Substitutions in a nanobody against a putative pterin-4-alpha-carbinolamine dehydratase

The target was a putative pterin-4-alpha-carbinolamine dehydratase from Gammaproteobacteria.

Target sequence: MMKLSEMTCEACQADAPQLTDEQLAEGLAQLSDWRCETIDDVQQLHRSFSFDDFAYAFIFVAQVAEIAMEHDHHPRILLEYGKVEVHWWTHKIKGLHQNDLVMAAKTDQLLDANE

Starting nanobody, numbered sequentially along the chain: QVQLVESGGGLVQAGGSLRLSCAASGRNLFFPLMGWFRQAQGKEREFVATIYWGGLGTYYTNSVKGRFTISRDDATNTVYLQMNSLKPEDTAIYYCAASRSFILYRFVRGESIDYWGQGTQVTVSS

Backbone model:
């Protein structure tokens, strides 16, 4: 089975179906630190990240922005001192698509060089 | 169109210090990450240290933490490596590297390096 972080985002049409409960559960099994939340009736993947200070948190935001631009799939990012919250969902379908699982995994991969 | 030129290498006794410099010249000299790799004879090139523009963050391989300090001067597009308490194991060719990517793990793995210097030899005698 290919890792989510190694997959690429696909073009998503406005009429694409949202992830089924089974597909979401399977994806979340690979993403233990992410939670599914419903905000304003839209399912989203959410994770909070902690850092030592505002500069390290800002750098993480820049890294997330970079992968978002690479894949033409953009998250909601909340930045505060020592903390970043990232939300992935697919705006065209107002819910979750496989691309959101892929981007969540790529977001986690950004931490691989941290020790 | 971008050149990285290292200087400051040489021969030093164990316990000594050296300061490496790397100046970038050319066009479009914004590099979120600049840093240093090294290659000892018979080994693969390995990551040493990197620093974000504006001094916003630094990262070091474990074997040099506490002994090496990376810094940069964004006005002159120059990155420095202060190497203290040098050991024979630090003997290597040191390469300057610059990346237009913000992604640390790609830099550390050498995957996102847009420009390499030609290298400067550091030799630490026992």
């Amino acid at each position: 089975m290919m890792k989510l972080s190694e997959m690429t985002c696909e073009a998503c049409q406005a009429d694409a179906p949202q992830l089924t409960d089974e597909q979401l559960a399977e994806g979340l099994a690979q993403l233990s630190d992410w939670r599914c939340e419903t905000i304003d009736d839209v399912q989203q993947l959410h994770r909070s990240f902690s850092f030592d200070d505002f500069a390290y948190a800002f750098i993480f935001v820049a890294q997330v922005a970079e992968i978002a631009m690479e894949h033409d799939h953009h998250p909601r990012i909340l930045l505060e001192y020592g903390k970043v919250e990232v939300h992935w969902w697919t705006h065209k379908i107002k819910g979750l698509h496989q691309n959101d699982l892929v981007m969540a995994a790529k977001t986690d991969q950004l931490l691989d060089a941290n020790e | 169109q971008v050149q990285l030129v290292e200087s400051g290498g040489g021969l030093v006794q164990a316990g000594g210090s050296l300061r490496l410099s790397c100046a970038a010249s050319g066009r479009n000299l914004f590099f979120p990450l600049m840093g240093w790799f090294r290659q000892a004879q018979g080994k693969e090139r390995e990551f040493v240290a990197t620093i974000y523009w504006g001094g916003l963050g630094t990262y070091y391989t474990n074997s040099v933490k506490g002994r090496f300090t990376i810094s940069r001067d964004d006005a002159t597009n120059t990155v420095y490596l202060q190497m203290n308490s040098l050991k024979p194991e630090d003997t290597a060719i040191y390469y300057c590297a610059a990346s237009r990517s913000f992604i640390l793990y790609r830099f550390v793995r050498g995957e996102s390096i847009d420009y390499w210097g030609q290298g400067t030899q550091v030799t630490v005698s026992s």

All structures and outcomes here were computed predictions, and none was measured experimentally.

Trial 1. Y52N, Y105S and V108A were made in the starting nanobody. Y52 in CDR2 had packed against target I59 and hydrogen-bonded to target Q63. In CDR3, Y105 had contacted target Q109 and L110, and V108 target A113. The variant was far inferior by the score. It could not be placed reliably, perhaps because three smaller side chains left too little packing surface.

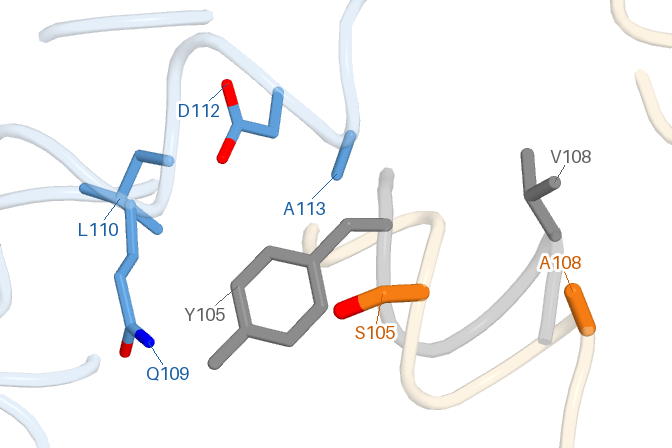
Y105S and V108A near target Q109, L110 and A113, with old side chains gray, new ones orange and target residues blue. These views use one predicted model apiece and draw its polar contacts as dashes; the text follows the consensus of the predictions, so the two can differ.

Trial 2. Y52L came with F102L in CDR3, where the phenylalanine had lain against target A62 and Q63 while its backbone hydrogen-bonded to target Q63 and E66. The score rated the pair inferior, and no dependable pose emerged. Leucine is hydrophobic but lacks a flat ring or a hydroxyl, and either loss could have mattered.

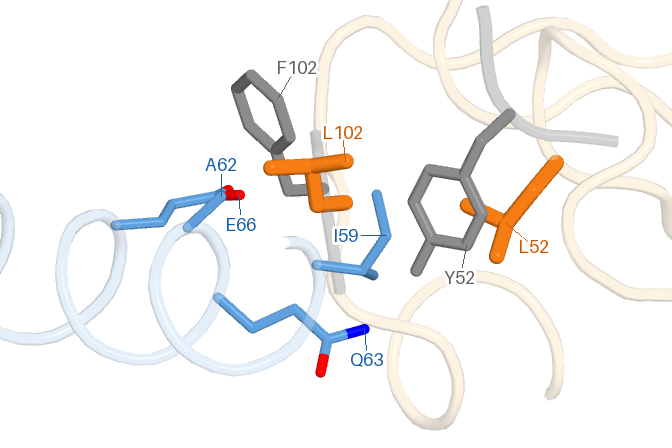
F102L and Y52L beside target I59, A62, Q63 and E66.

Trial 3. Y59L, S101N and V108N were combined. Binder Y59 in CDR2 had grazed target A113 and N114, S101 in CDR3 had hydrogen-bonded to target E66, and V108 had rested on target A113. By the score, the result was far inferior. Its position was uncertain; asparagine may have fitted poorly in place of a compact serine or a nonpolar valine.

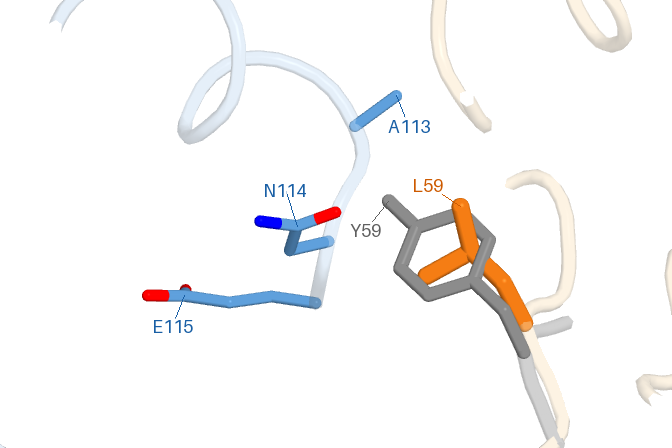
Y59L near target A113, N114 and E115.

Trial 4. F102L was paired with Y105R, replacing the rings that had covered target A62 and Q63 and target Q109 and L110. This design proved far inferior by the score and had no trustworthy pose. Leucine at binder position 102 had now accompanied two setbacks, though never alone.

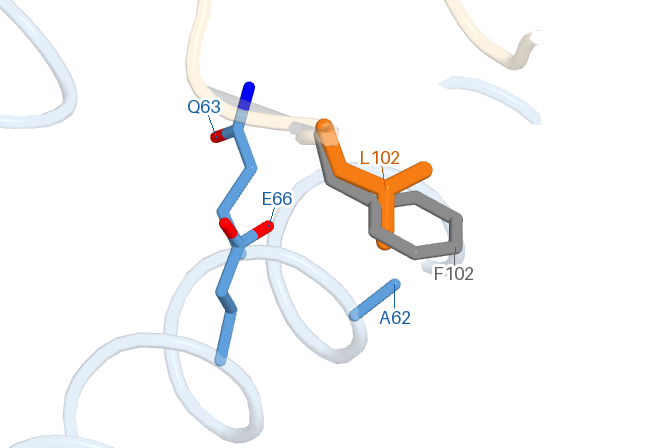
F102L beside target A62, Q63 and E66.

Trial 5. The substitutions were L56D, I103R and Y105N. L56 in CDR2 had touched target I59, I103 in CDR3 had nestled against target Q63, E66 and L110, and Y105 had hydrogen-bonded to target Q109. The score ranked the variant far inferior. No reliable arrangement was found, plausibly because charges are costly to bury against isoleucine and leucine.

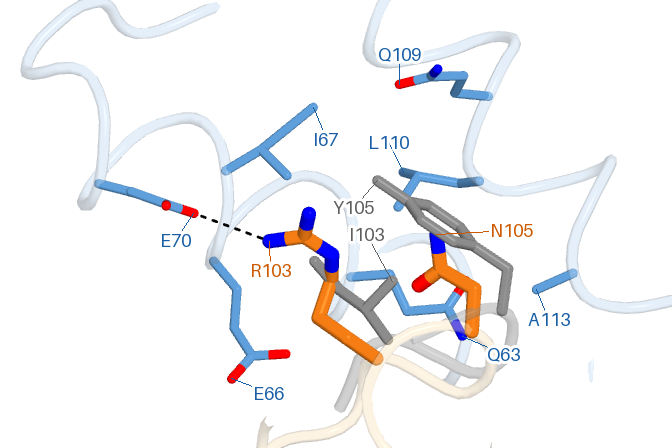
I103R and Y105N near target Q63, E66, Q109 and L110.

Trial 6. Y52W altered the residue on target I59 and Q63, and L104N altered a CDR3 leucine on target A113. The combination was inferior by the score, with an unresolved binding mode. Tryptophan kept a ring but added bulk and lacked the hydroxyl, while asparagine gave up nonpolar surface; either could have been responsible.

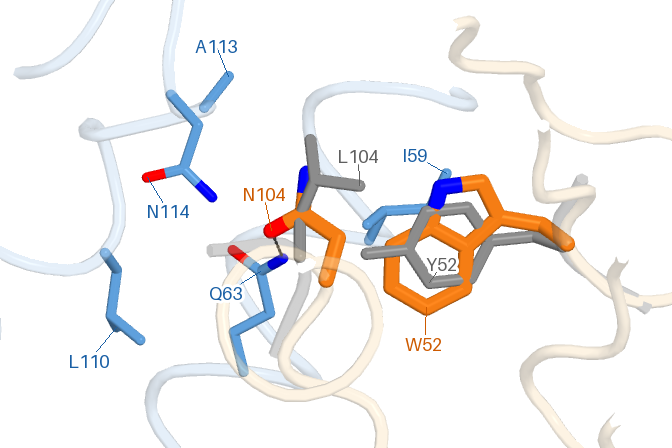
L104N and Y52W near target I59, Q63 and A113.

Trial 7. Y52G and S101G removed the side chains that had hydrogen-bonded to target Q63 and E66, respectively. The outcome was far inferior by the score, and the nanobody again had no credible placement. Glycine could supply neither side-chain bond and may also have loosened both loops.

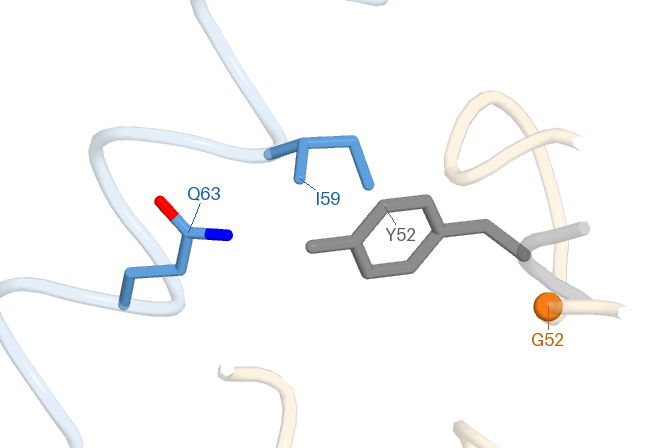
Y52G beside target I59 and Q63.

Trial 8. F102Y changed the ring on target A62 and Q63, and Y105N changed the one on target Q109 and L110. The score was about level, so the starting design remained the current lead. Y102 kept the phenylalanine's contacts, while N105 touched target E115 instead. Binder R106 gained a salt bridge to target E66, and binder R109 lost one to target D112. Tolerance of Y105N here suggested that L56D or I103R had been the main problem in trial 5.

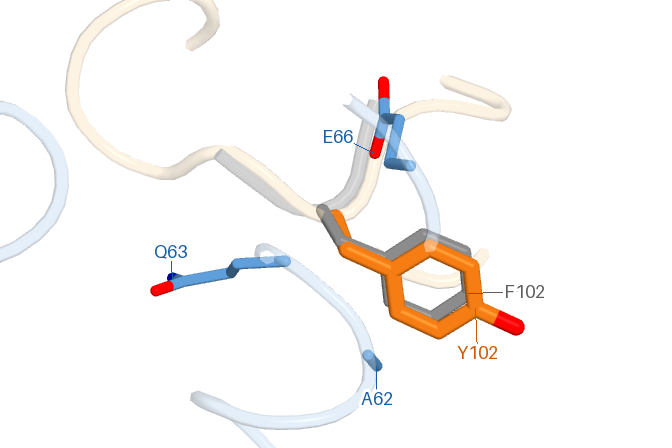
F102Y against target A62, Q63 and E66.

Trial 9. G57A added a methyl group to a CDR2 residue that had only brushed target Y56 and I59, while Y105R replaced the tyrosine on target Q109 and L110. The variant was comparable by the score and was not kept. A57 packed against target Y56 and R105 against target A113, and the salt bridges shifted as in trial 8. Gains and losses may have balanced, and tolerance of Y105R pointed to F102L as the likelier liability in trial 4.

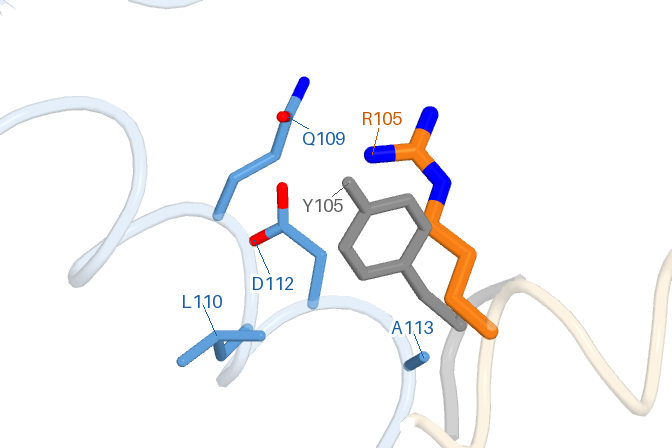
Y105R near target Q109, L110, D112 and A113.

Trial 10. L56W and F102W replaced the leucine on target I59 and the phenylalanine on target A62 and Q63. Superior by the score, this design became the current lead. W56 spread across target A55, F58 and I59, and W102 preserved the earlier packing and backbone bonds, although binder L104 left target A113. Broader coverage of a hydrophobic helical surface probably helped, but neither tryptophan was tested alone.

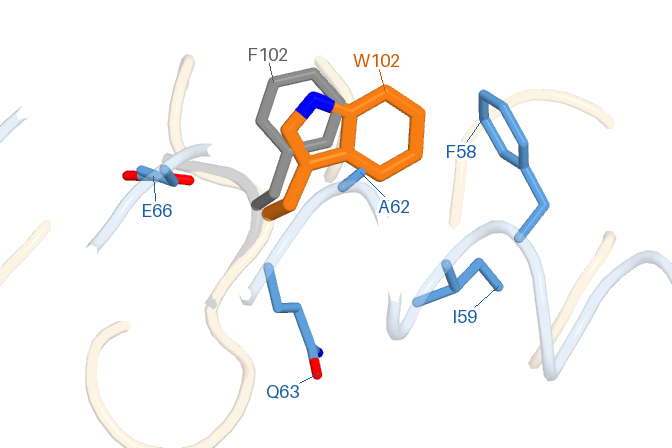
F102W beside target F58, I59, A62, Q63 and E66.

Trial 11. S101P, I103L and R106S were made in the current lead's CDR3. S101 had hydrogen-bonded to target E66, I103 had packed against target Q63, E66 and L110, and R106 had formed a salt bridge with target E70. The score judged the result far inferior, and its pose was unreliable. Losing a hydroxyl and a positive charge opposite two glutamates was a likely cause, and proline may have distorted the loop.

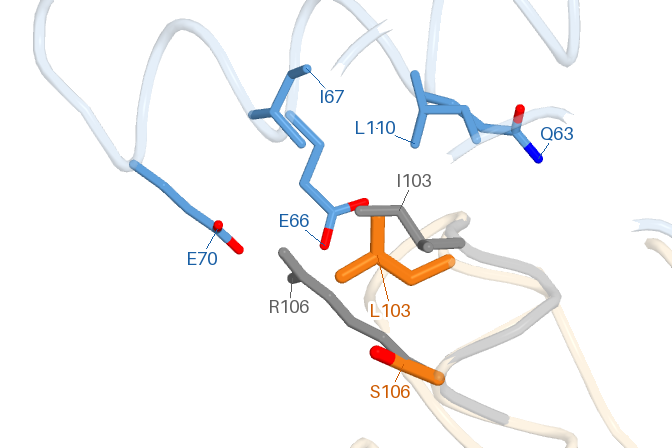
I103L and R106S, overlaid on the earlier design's pose, near target Q63, E66, E70 and L110.

Trial 12. W56L and W102F reversed the tryptophans on target A55, F58 and I59 and on target A62 and Q63. R100Q changed a CDR3 residue with no steady target contact. Against the current lead, this was far inferior by the score. L56, F102 and L104 resumed their starting contacts, and Q100 made no lasting ones. The drop exceeded the gain in trial 10, so R100Q may have added an indirect cost.

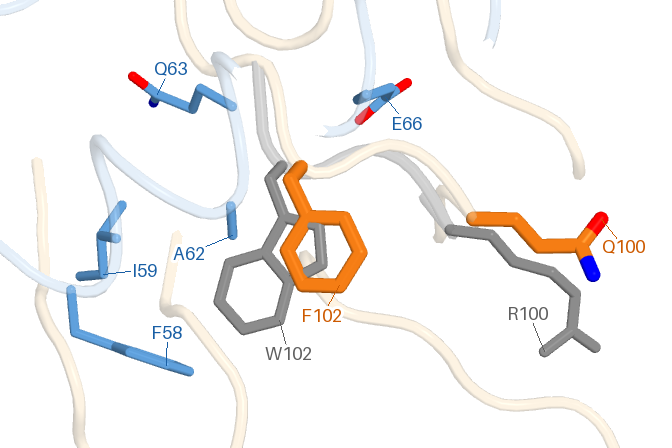
W102F and R100Q, with target F58, I59, A62, Q63 and E66.

Trial 13. G57V and V108K were introduced. In the current lead, G57 had only skimmed target Y56, and V108 no longer held a steady contact. The score found the pair superior, and both were carried forward. V57 packed against target A55, Y56 and I59, and K108 hydrogen-bonded to the backbone of target A113. Binder W56 withdrew from target F58 and I59, while W102 reached target F58 and L104 regained target A113. Valine probably filled space left by glycine, and lysine's length suited reaching the target's terminal loop.

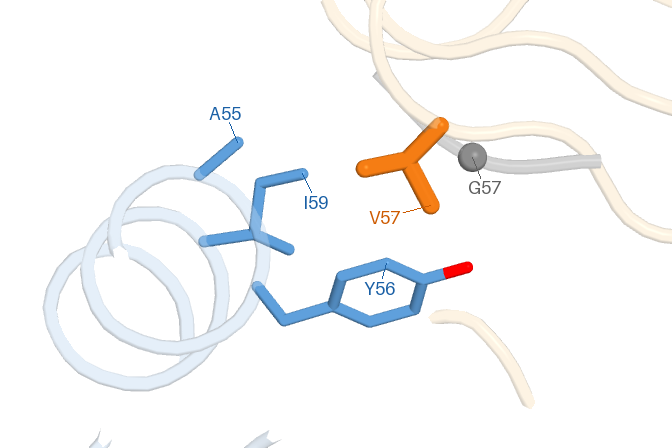
G57V against target A55, Y56 and I59.

Trial 14. V57A, W102F and Y105R were tried together. V57 had covered target A55, Y56 and I59; W102, target F58, A62 and Q63; and Y105, target Q109 and L110. This variant came out far inferior by the score. Among those partners, A57 kept only Y56, F102 lost F58, and R105 merely packed against Q109, without the hydrogen bond. Binder W53 reached target F58 and R106 paired with target E66, but these gains apparently could not offset the thinner packing.

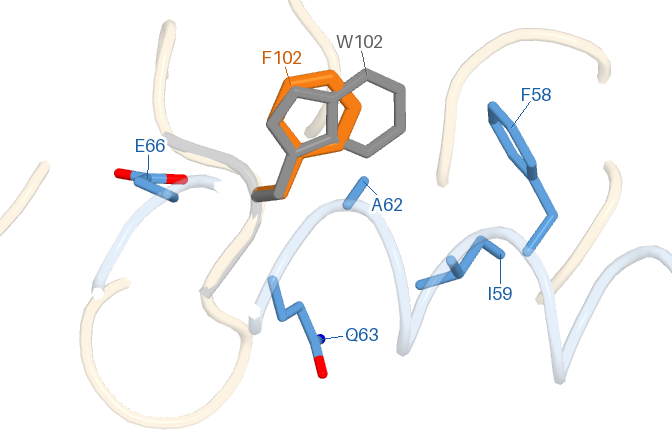
W102F beside target F58, I59, A62, Q63 and E66.

Trial 15. I103L changed the isoleucine on target Q63, E66 and L110, and K108N the lysine bonded to the backbone of target A113. By the score, the design was inferior. L103 traded target L110 for I67, and N108 held no steady contact. Binder L104 also lost target A113, and Y105 lost target Q109. Different branching at 103, shorter reach at 108, or both may have eased CDR3 away from the target's C-terminal end.

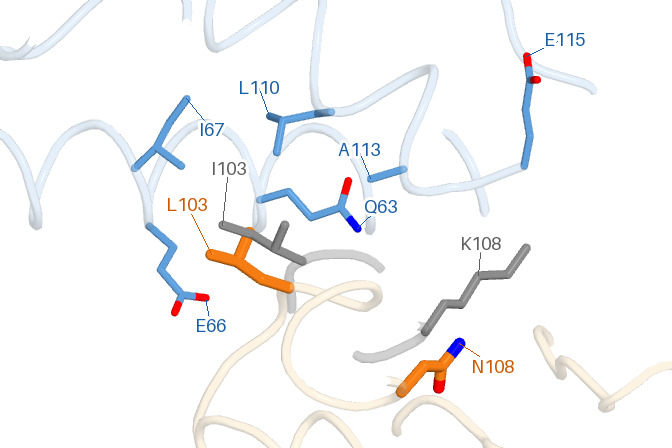
I103L and K108N near target Q63, E66, I67, L110 and A113.

Trial 16. N28D in CDR1, T58V in CDR2 and E111L in CDR3 changed residues that had no steady contact with the target. The variant was superior by the score and became the current lead. The new residues made no steady contacts either, so the interface did not explain the gain.

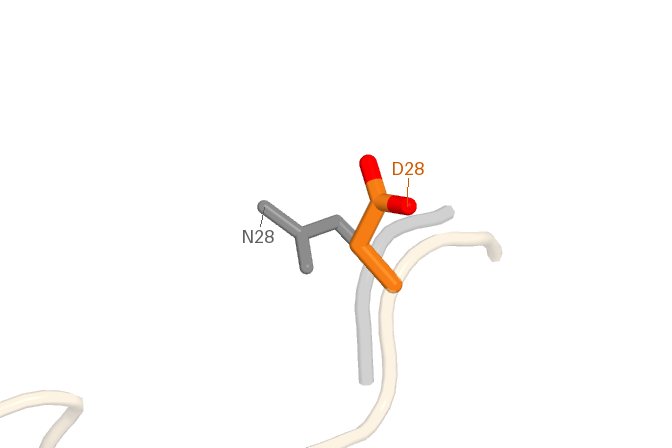
N28D, with no target residue close enough to be drawn.

The trial 16 design was the best overall, far superior to the start by the score and with a confidently predicted interface. It carried N28D, L56W, G57V, T58V, F102W, V108K and E111L.

Final nanobody: QVQLVESGGGLVQAGGSLRLSCAASGRDLFFPLMGWFRQAQGKEREFVATIYWGGWVVYYTNSVKGRFTISRDDATNTVYLQMNSLKPEDTAIYYCAASRSWILYRFKRGLSIDYWGQGTQVTVSS

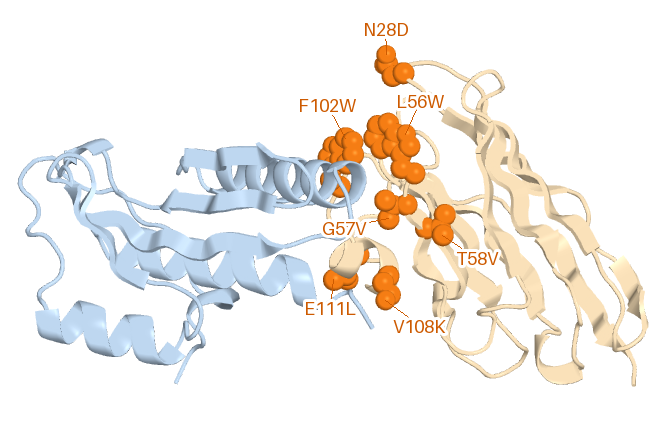
The final complex, with the target pale blue, the binder pale orange and side chains differing from the start as orange spheres.

The predictions favored covering the target's helical patch of A55, Y56, F58, I59 and A62 with hydrophobic side chains: tryptophans at binder positions 56 and 102 and valine at 57. Binder Y52 added packing on target I59 and a hydrogen bond to target Q63, while the backbone at binder 102 bonded to target Q63 and E66. The target's acidic E66 and E70 suited a small hydrogen-bond donor at binder 101 and arginine at 106. Toward the target's C terminus, the favored arrangement put binder I103 on target L110, Y105 on target Q109 and L110, and L104 and a long K108 on target A113. Binder position 105 tolerated asparagine or arginine in some combinations.

The predictions disfavored designs that replaced binder Y52 or S101, lost the aromatic ring at 102, or put charges at 56 and 103. Every trial combined substitutions, so these preferences were inferred from combinations and not established for single residues.